Nanobody design against an Elusimicrobiota response regulator

The starting design is a 118-residue nanobody that lays its CDR3 loop along a strand and the neighbouring helices of its target, a two-component system response regulator from an Elusimicrobiota bacterium. All structures and binding effects here are computed, not measured.

Target: MPVEVLIVEDDPEQARLIQGALGAIGWRCHVAATAADARDQAVGLHPPLVITDIQLPDGNGFDLCRELKGNPALQGIRVIMVTGTYQKDEDRLRAQALGADAYLLKPFHIAELIQIARRLVGA

Starting design: QVQLVESGGGLVQAGGSLRLSCVVSGSVTSNSSLGWYRQAPGKQRELVAAISSSGGLEYVDSVKGRFTISKDNAKKTVYLQMNSLKPEDTADYFCNLEERVGGFIFVWGQGTQVTVSS

Folding the sequences together gives this model.
Amino acid sequence: MPVEVLIVEDDPEQARLIQGALGAIGWRCHVAATAADARDQAVGLHPPLVITDIQLPDGNGFDLCRELKGNPALQGIRVIMVTGTYQKDEDRLRAQALGADAYLLKPFHIAELIQIARRLVGA
Amino acid sequence: QVQLVESGGGLVQAGGSLRLSCVVSGSVTSNSSLGWYRQAPGKQRELVAAISSSGGLEYVDSVKGRFTISKDNAKKTVYLQMNSLKPEDTADYFCNLEERVGGFIFVWGQGTQVTVSS
Repeated sequence: MPVEVLIVEDDPEQARLIQGALGAIGWRCHVAATAADARDQAVGLHPPLVITDIQLPDGNGFDLCRELKGNPALQGIRVIMVTGTYQKDEDRLRAQALGADAYLLKPFHIAELIQIARRLVGA
Repeated sequence: QVQLVESGGGLVQAGGSLRLSCVVSGSVTSNSSLGWYRQAPGKQRELVAAISSSGGLEYVDSVKGRFTISKDNAKKTVYLQMNSLKPEDTADYFCNLEERVGGFIFVWGQGTQVTVSS
């Protein structure tokens, strides 16, 4: 069974890059361009892994992470937060306190993302 | 895979002491920090104490002088010695590992409840 991943990213080039990399290791990716779409898809898919940018057009990834982690129907969901803007230690600690499983600064090597993702889903 | 298992929580009277333990299993890089967080009902999780990968210690102000974080590398165990406990210390206490691998991976234990009665 392929690992299902929800990629929350409003930049289609970033989304395709991540999707291509995870697809190359046999994982199935779904893309949401907004926080609202991400919430809907997470409930429908129950993906083991969500990779979300913090800056989203209709909100932010911190709020999304809190909502996903606070939803009892989504127990076990793993969240990687990706950021280009939120690079202070206090932002990282905030992500951790909200239940994020990983925090990744842009620019990042795609191999780094894959390594983290594999660690989180046990694959 | 890295797992953290907390123990040592319980019910204690104000002014009392507890020692929390967190056993770390699996492979952990030298670039890791270990810590304790707590979360009271309806509150956000907050840092209590941490040991950086270089051995530096950090405490939230409200516990300085009362709590001591330490580790035993041979036993792969992190401790939180909690003295002079106050009812405001009542919370679920979580062991945490932050591993730097370019980005950061966060590992959490299941938590252990500490209840301080007045």

Numbering is sequential along each chain, not by an antibody scheme, and residues belong to the binder unless marked as the target's. Phe104 and Phe106 form backbone hydrogen bonds with the backbones of target Tyr103 and Asp101, respectively. Glu98 makes a salt bridge with target Arg92, and Glu99 with target Arg119. Tyr37, Asn96 and Trp108 gather around target Gln96, while Val101 and Ile105 rest on target Ile116. Each mutant is built on the best design so far, called the baseline, and compared with it.

1. Glu58 goes to Lys, Gly103 to Pro and Phe104 to Ser. Glu58, in CDR2, has no lasting target contact. In CDR3, Gly103 grazes target Tyr103, Leu104, Glu112 and Ile116, and Phe104 leans on target Arg92. The mutant ranks about the same and is not kept. Pro103 settles against target Leu104, Glu112 and Ile116, and Ser104 preserves the contacts of Phe104. However, Val101 and Ile105 leave target Ile116, so gains and losses may cancel.

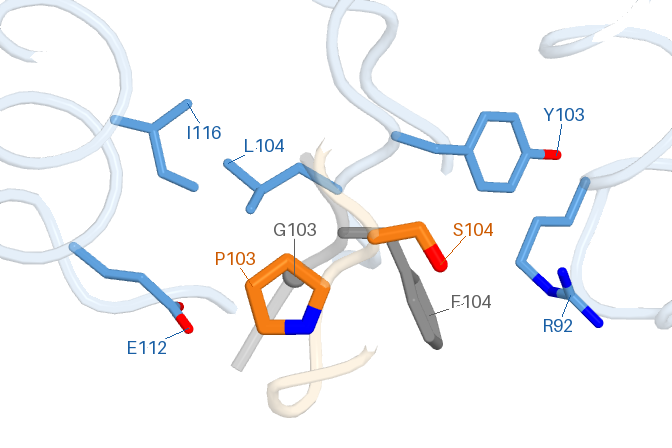
Phe104 to Ser and Gly103 to Pro, with old side chains gray, new ones orange, and target Arg92, Tyr103, Leu104, Glu112 and Ile116 blue. Here and below, any dashes link polar atoms that lie close in one sampled model; some don't hold up in repeat predictions, and the text doesn't count them.

2. Gly103 to Pro and Phe104 to Ser now come with Asn96 to Thr, at a CDR3 position that hydrogen-bonds to target Gln96. The combination is predicted to boost binding and becomes the baseline. Thr96 keeps that bond while Tyr37 loses its own, Pro103 sits as in mutant 1, and Phe106 also reaches target Ala95. The comparison suggests that threonine helps, perhaps because its branched side chain favors an extended backbone, but the two mutants also differ at position 58.

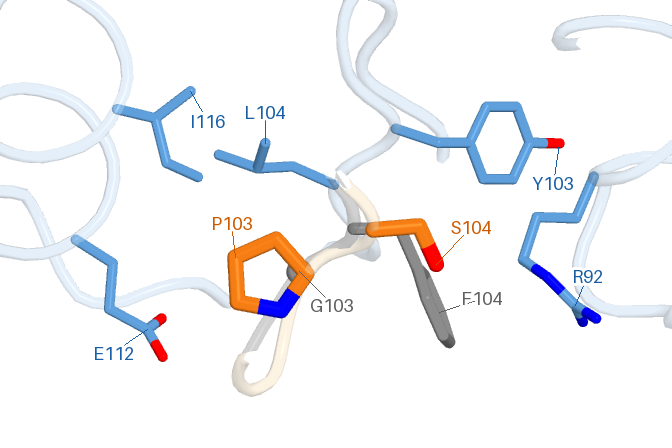
Phe104 to Ser and Gly103 to Pro beside target Arg92, Tyr103, Leu104, Glu112 and Ile116.

3. Pro103, which lies against target Leu104, Glu112 and Ile116, goes to Val. This mutant ranks worse, so proline stays. Valine still meets both hydrophobic residues but loses target Glu112. Proline's ring may fit this patch better, or hold the loop in a useful bend.

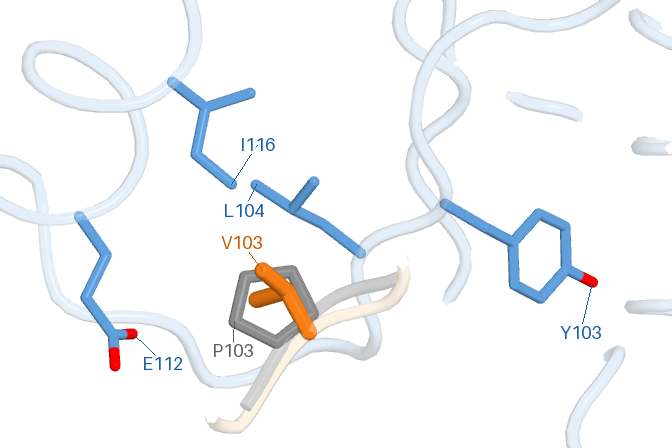
Pro103 to Val with target Tyr103, Leu104, Glu112 and Ile116.

4. Leu97 goes to Ile, Pro103 to Leu and Ser104 to Asn, all in CDR3. Leu97 only brushes target Gln96, Pro103 covers the hydrophobic patch, and Ser104 touches target Arg92 and pairs with the backbone of target Tyr103. By the model, the mutant is far less likely to bind, and it is dropped. It cannot be placed reliably on the target. Losing proline probably contributes, though the changes cannot be separated.

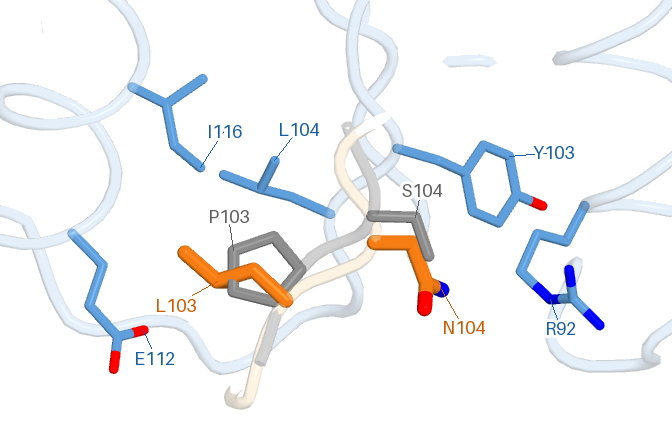
Ser104 to Asn and Pro103 to Leu near target Arg92, Tyr103, Leu104 and Ile116.

5. Ser32, a CDR1 residue with no stable hold on the target, goes to Asn. The mutant ranks better and becomes the baseline. Asn32 makes no lasting contact either, so the interface does not explain the gain.

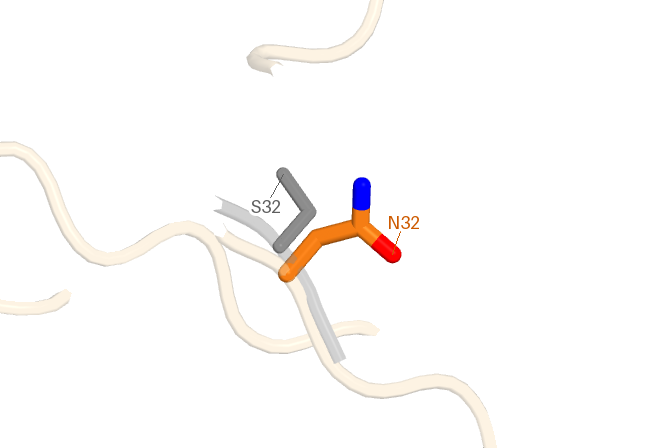
Ser32 to Asn, with no target residue close enough to draw.

6. Ser33 goes to Thr in CDR1 and Ser54 to Gly in CDR2. Neither serine consistently touches the target. The model finds this mutant more likely to bind, and both changes are carried forward. The new residues also lack steady contacts. An effect on the nanobody's own loops is possible, but neither change can be credited alone.

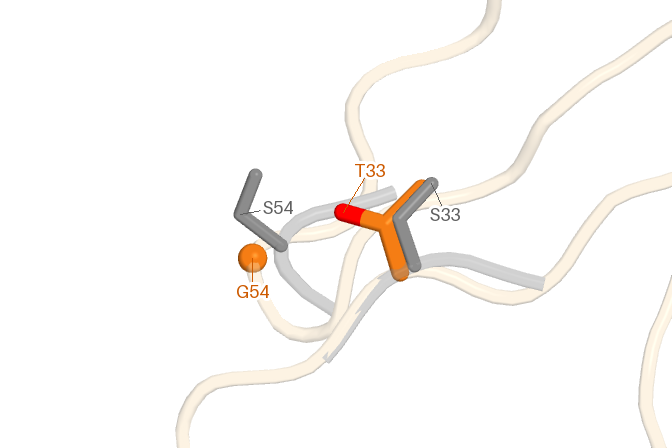
Ser33 to Thr and Ser54 to Gly, with no target residue within drawing range.

7. Thr96, a hydrogen-bond partner of target Gln96, goes to Lys. The change is predicted to diminish binding sharply, and threonine is retained. No convincing bound arrangement emerges. A long, positive side chain probably suits this site poorly, where the smaller, neutral Asn and Thr both make the bond.

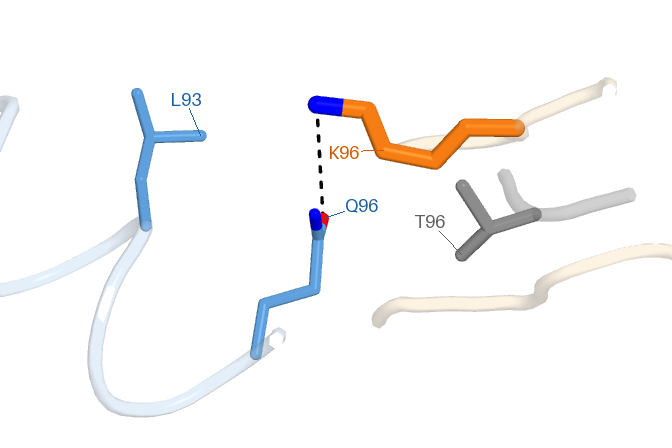
Thr96 to Lys next to target Leu93 and Gln96.

8. Thr29 goes to Ser, Glu98 to Arg and Pro103 to Gly. Thr29, in CDR1, has no regular contact, Glu98 bridges to target Arg92, and Pro103 now rests on target Leu104 and Ile116. The mutant ranks far worse and is set aside. Arg98 still lies against target Arg92 and hydrogen-bonds to target Gln96, while the Gly103 backbone bonds to target Glu112. These bonds apparently cannot offset replacing a salt bridge with like charges and removing the proline ring.

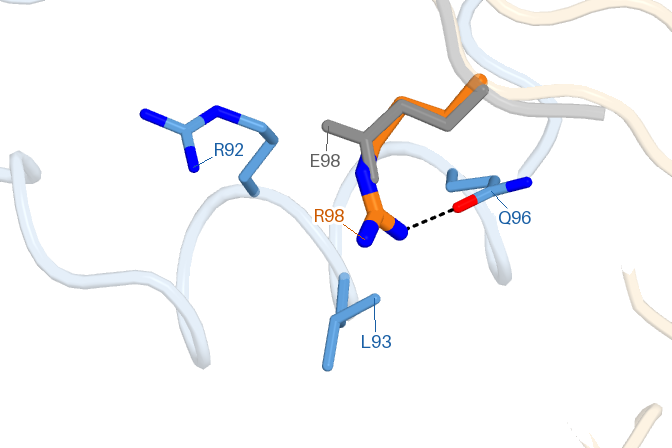
Glu98 to Arg among target Arg92, Leu93 and Gln96.

9. Glu98 goes to Asp, Glu99 to Arg and Ser104 to Gly. The glutamates pair with target Arg92 and Arg119, and Ser104 bonds to the target strand. Predicted binding is greatly diminished, so the baseline stands. The model gives no trustworthy complex. Aspartate may be too short, Arg99 may repel target Arg119, and glycine may loosen the loop.

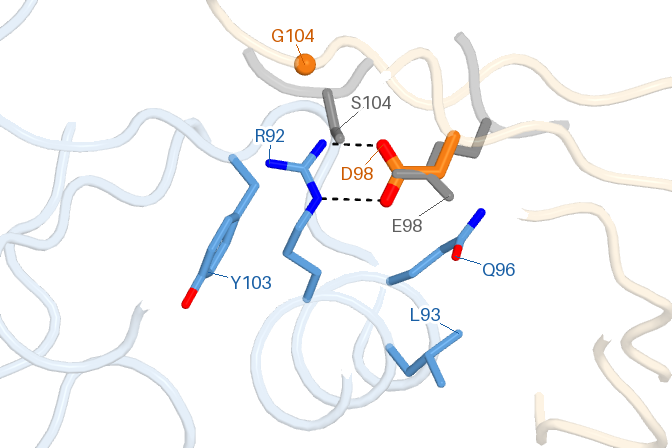
Ser104 to Gly and Glu98 to Asp with target Arg92, Leu93, Gln96 and Tyr103.

10. Glu98 goes to Ile and Ser104 to Asn. Both old residues touch target Arg92. This pair ranks far worse and is discarded. With no dependable structure the cause is uncertain, but isoleucine cannot form the salt bridge, which is a plausible cost.

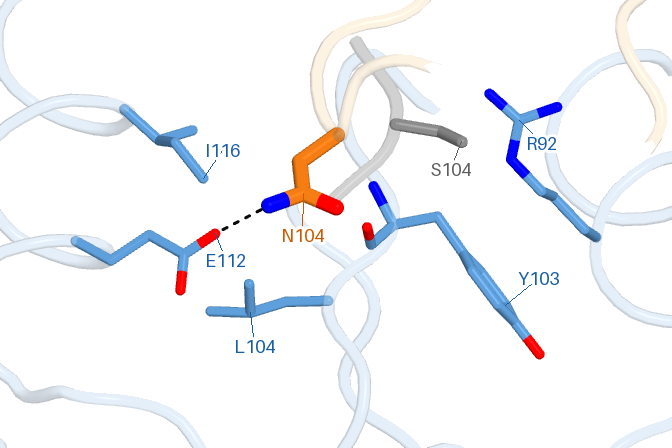
Ser104 to Asn near target Arg92, Tyr103 and Leu104.

11. Thr96 goes to Asn and Pro103 to Gly, restoring two starting residues. Thr96 bonds to target Gln96, and Pro103 sits on target Leu104 and Ile116. The mutant is much less likely to bind, by the model, and neither reversal is kept. Asn96 retains its bond, Tyr37 regains one to target Gln96, and the Gly103 backbone bonds to target Glu112. The proline's packing disappears, along with contacts of Arg100 and Ser104 with target Arg92 and of Phe106 with target Ala95. Close fit and loop stiffness seem to matter more here than extra hydrogen bonds.

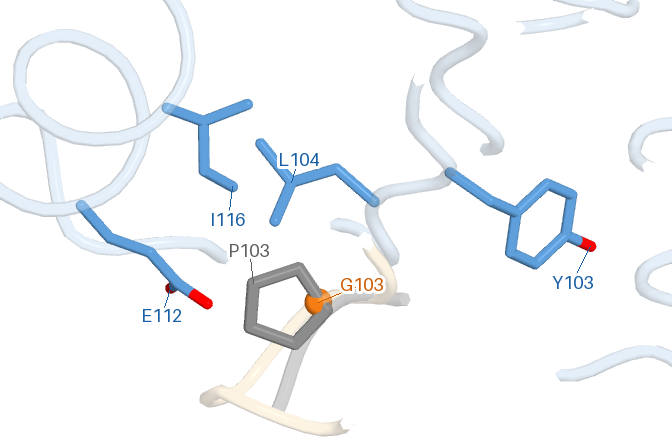
Pro103 to Gly facing target Tyr103, Leu104, Glu112 and Ile116.

12. Ser104 goes to Val and Ile105 to Trp. Ser104 contacts target Arg92 and Tyr103, and its CDR3 neighbour Ile105 leans on target Arg119. The mutant ranks far below the baseline, which stays in place. Its position on the target is unresolved. Tryptophan may be too bulky beside the helix, although valine could also disturb the strand pairing.

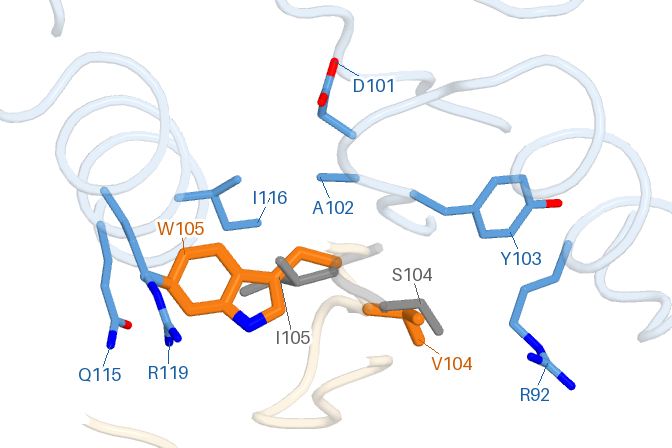
Ile105 to Trp and Ser104 to Val with target Arg92, Tyr103, Ile116 and Arg119.

13. Ile105 goes to Leu and Phe106 to Leu. Ile105 touches target Arg119, while Phe106 nestles among target Arg92, Ala95, Gln96 and the stretch from Ala100 to Tyr103. The changes are predicted to diminish binding greatly and are not adopted. No reliable placement is found. Leucine probably fills the site less well than the flat aromatic ring, but the change at 105 may share the blame.

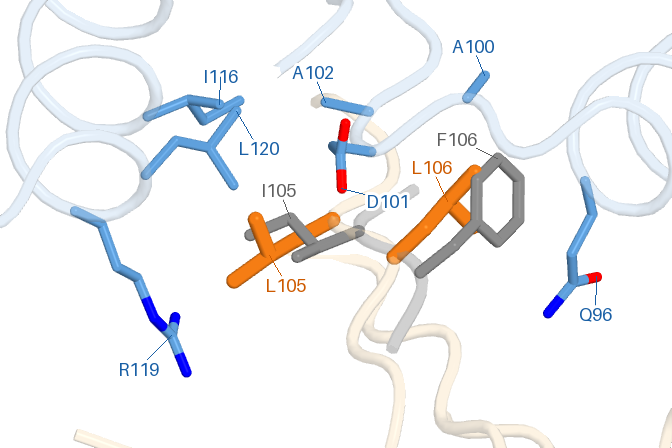
Phe106 to Leu and Ile105 to Leu beside target Gln96, Ala100, Asp101, Ile116 and Arg119.

14. Leu97 goes to Ala, Pro103 to Gly and Ser104 to His. Leu97 skims target Gln96, Pro103 meets target Leu104 and Ile116, and Ser104 meets target Arg92 and Tyr103. The result ranks far worse, leaving the baseline unchanged. Ala97 and His104 keep their predecessors' contacts, but Gly103 hardly reaches the patch, and Arg100 leaves target Arg92. Loss of proline is again a likely contributor.

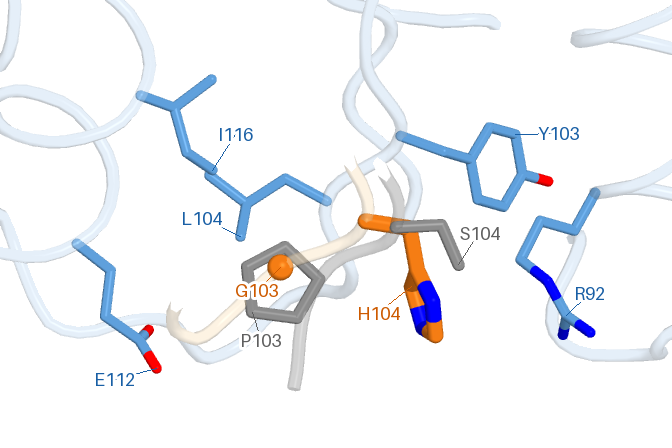
Ser104 to His and Pro103 to Gly with target Arg92, Tyr103, Leu104 and Ile116.

15. Leu97 goes to Val, Arg100 to Thr and Ser104 to Glu, all in CDR3. Leu97 lightly touches target Gln96, Arg100 lies against target Arg92 despite their like charges, and Ser104 contacts target Arg92 and Tyr103. By the model, binding is far less likely, and the mutant is rejected. There is no credible complex to explain why. Charges that look more complementary to target Arg92 are evidently not enough in this combination.

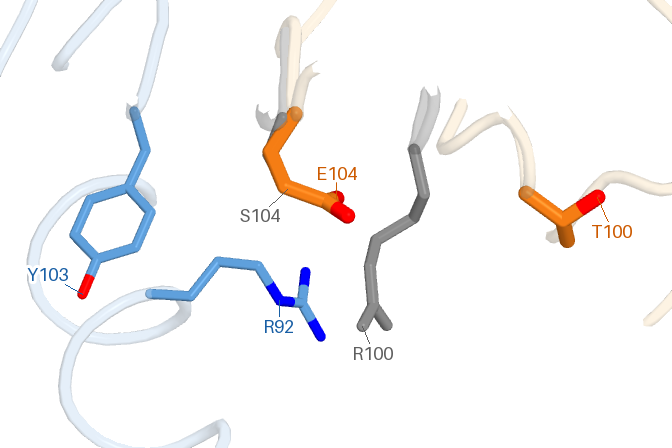
Ser104 to Glu and Arg100 to Thr near target Arg92 and Tyr103.

The best design is mutant 6, which carries Ser32 to Asn, Ser33 to Thr, Ser54 to Gly, Asn96 to Thr, Gly103 to Pro and Phe104 to Ser. It ranks far better than the start, and its interface is predicted with moderate confidence.

Final design: QVQLVESGGGLVQAGGSLRLSCVVSGSVTSNNTLGWYRQAPGKQRELVAAISSGGGLEYVDSVKGRFTISKDNAKKTVYLQMNSLKPEDTADYFCTLEERVGPSIFVWGQGTQVTVSS

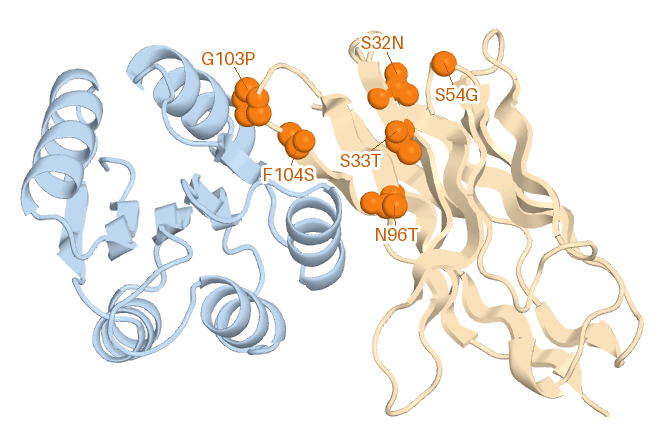
The final complex, with the target pale blue, the binder pale orange, and side chains that differ from the start as orange spheres.

Against this target, the predictions favor a CDR3 whose backbone pairs with target Tyr103 and Asp101 through positions 104 and 106. Proline is preferred at 103, against target Leu104 and Ile116, and a small, neutral polar residue such as threonine at 96, bonding to target Gln96 alongside framework Trp108. Serine suffices at 104. The favored design also keeps acidic Glu98 and Glu99 opposite target Arg92 and Arg119, hydrophobic Ile105 on target Arg119, and aromatic Phe106 between helix and strand, though these positions are only altered together with others. Modest CDR1 and CDR2 changes outside the interface can help too. The predictions argue against lysine at 96 and valine at 103, and against combinations that return 103 to glycine, disrupt the salt bridges, or replace Ile105 and Phe106.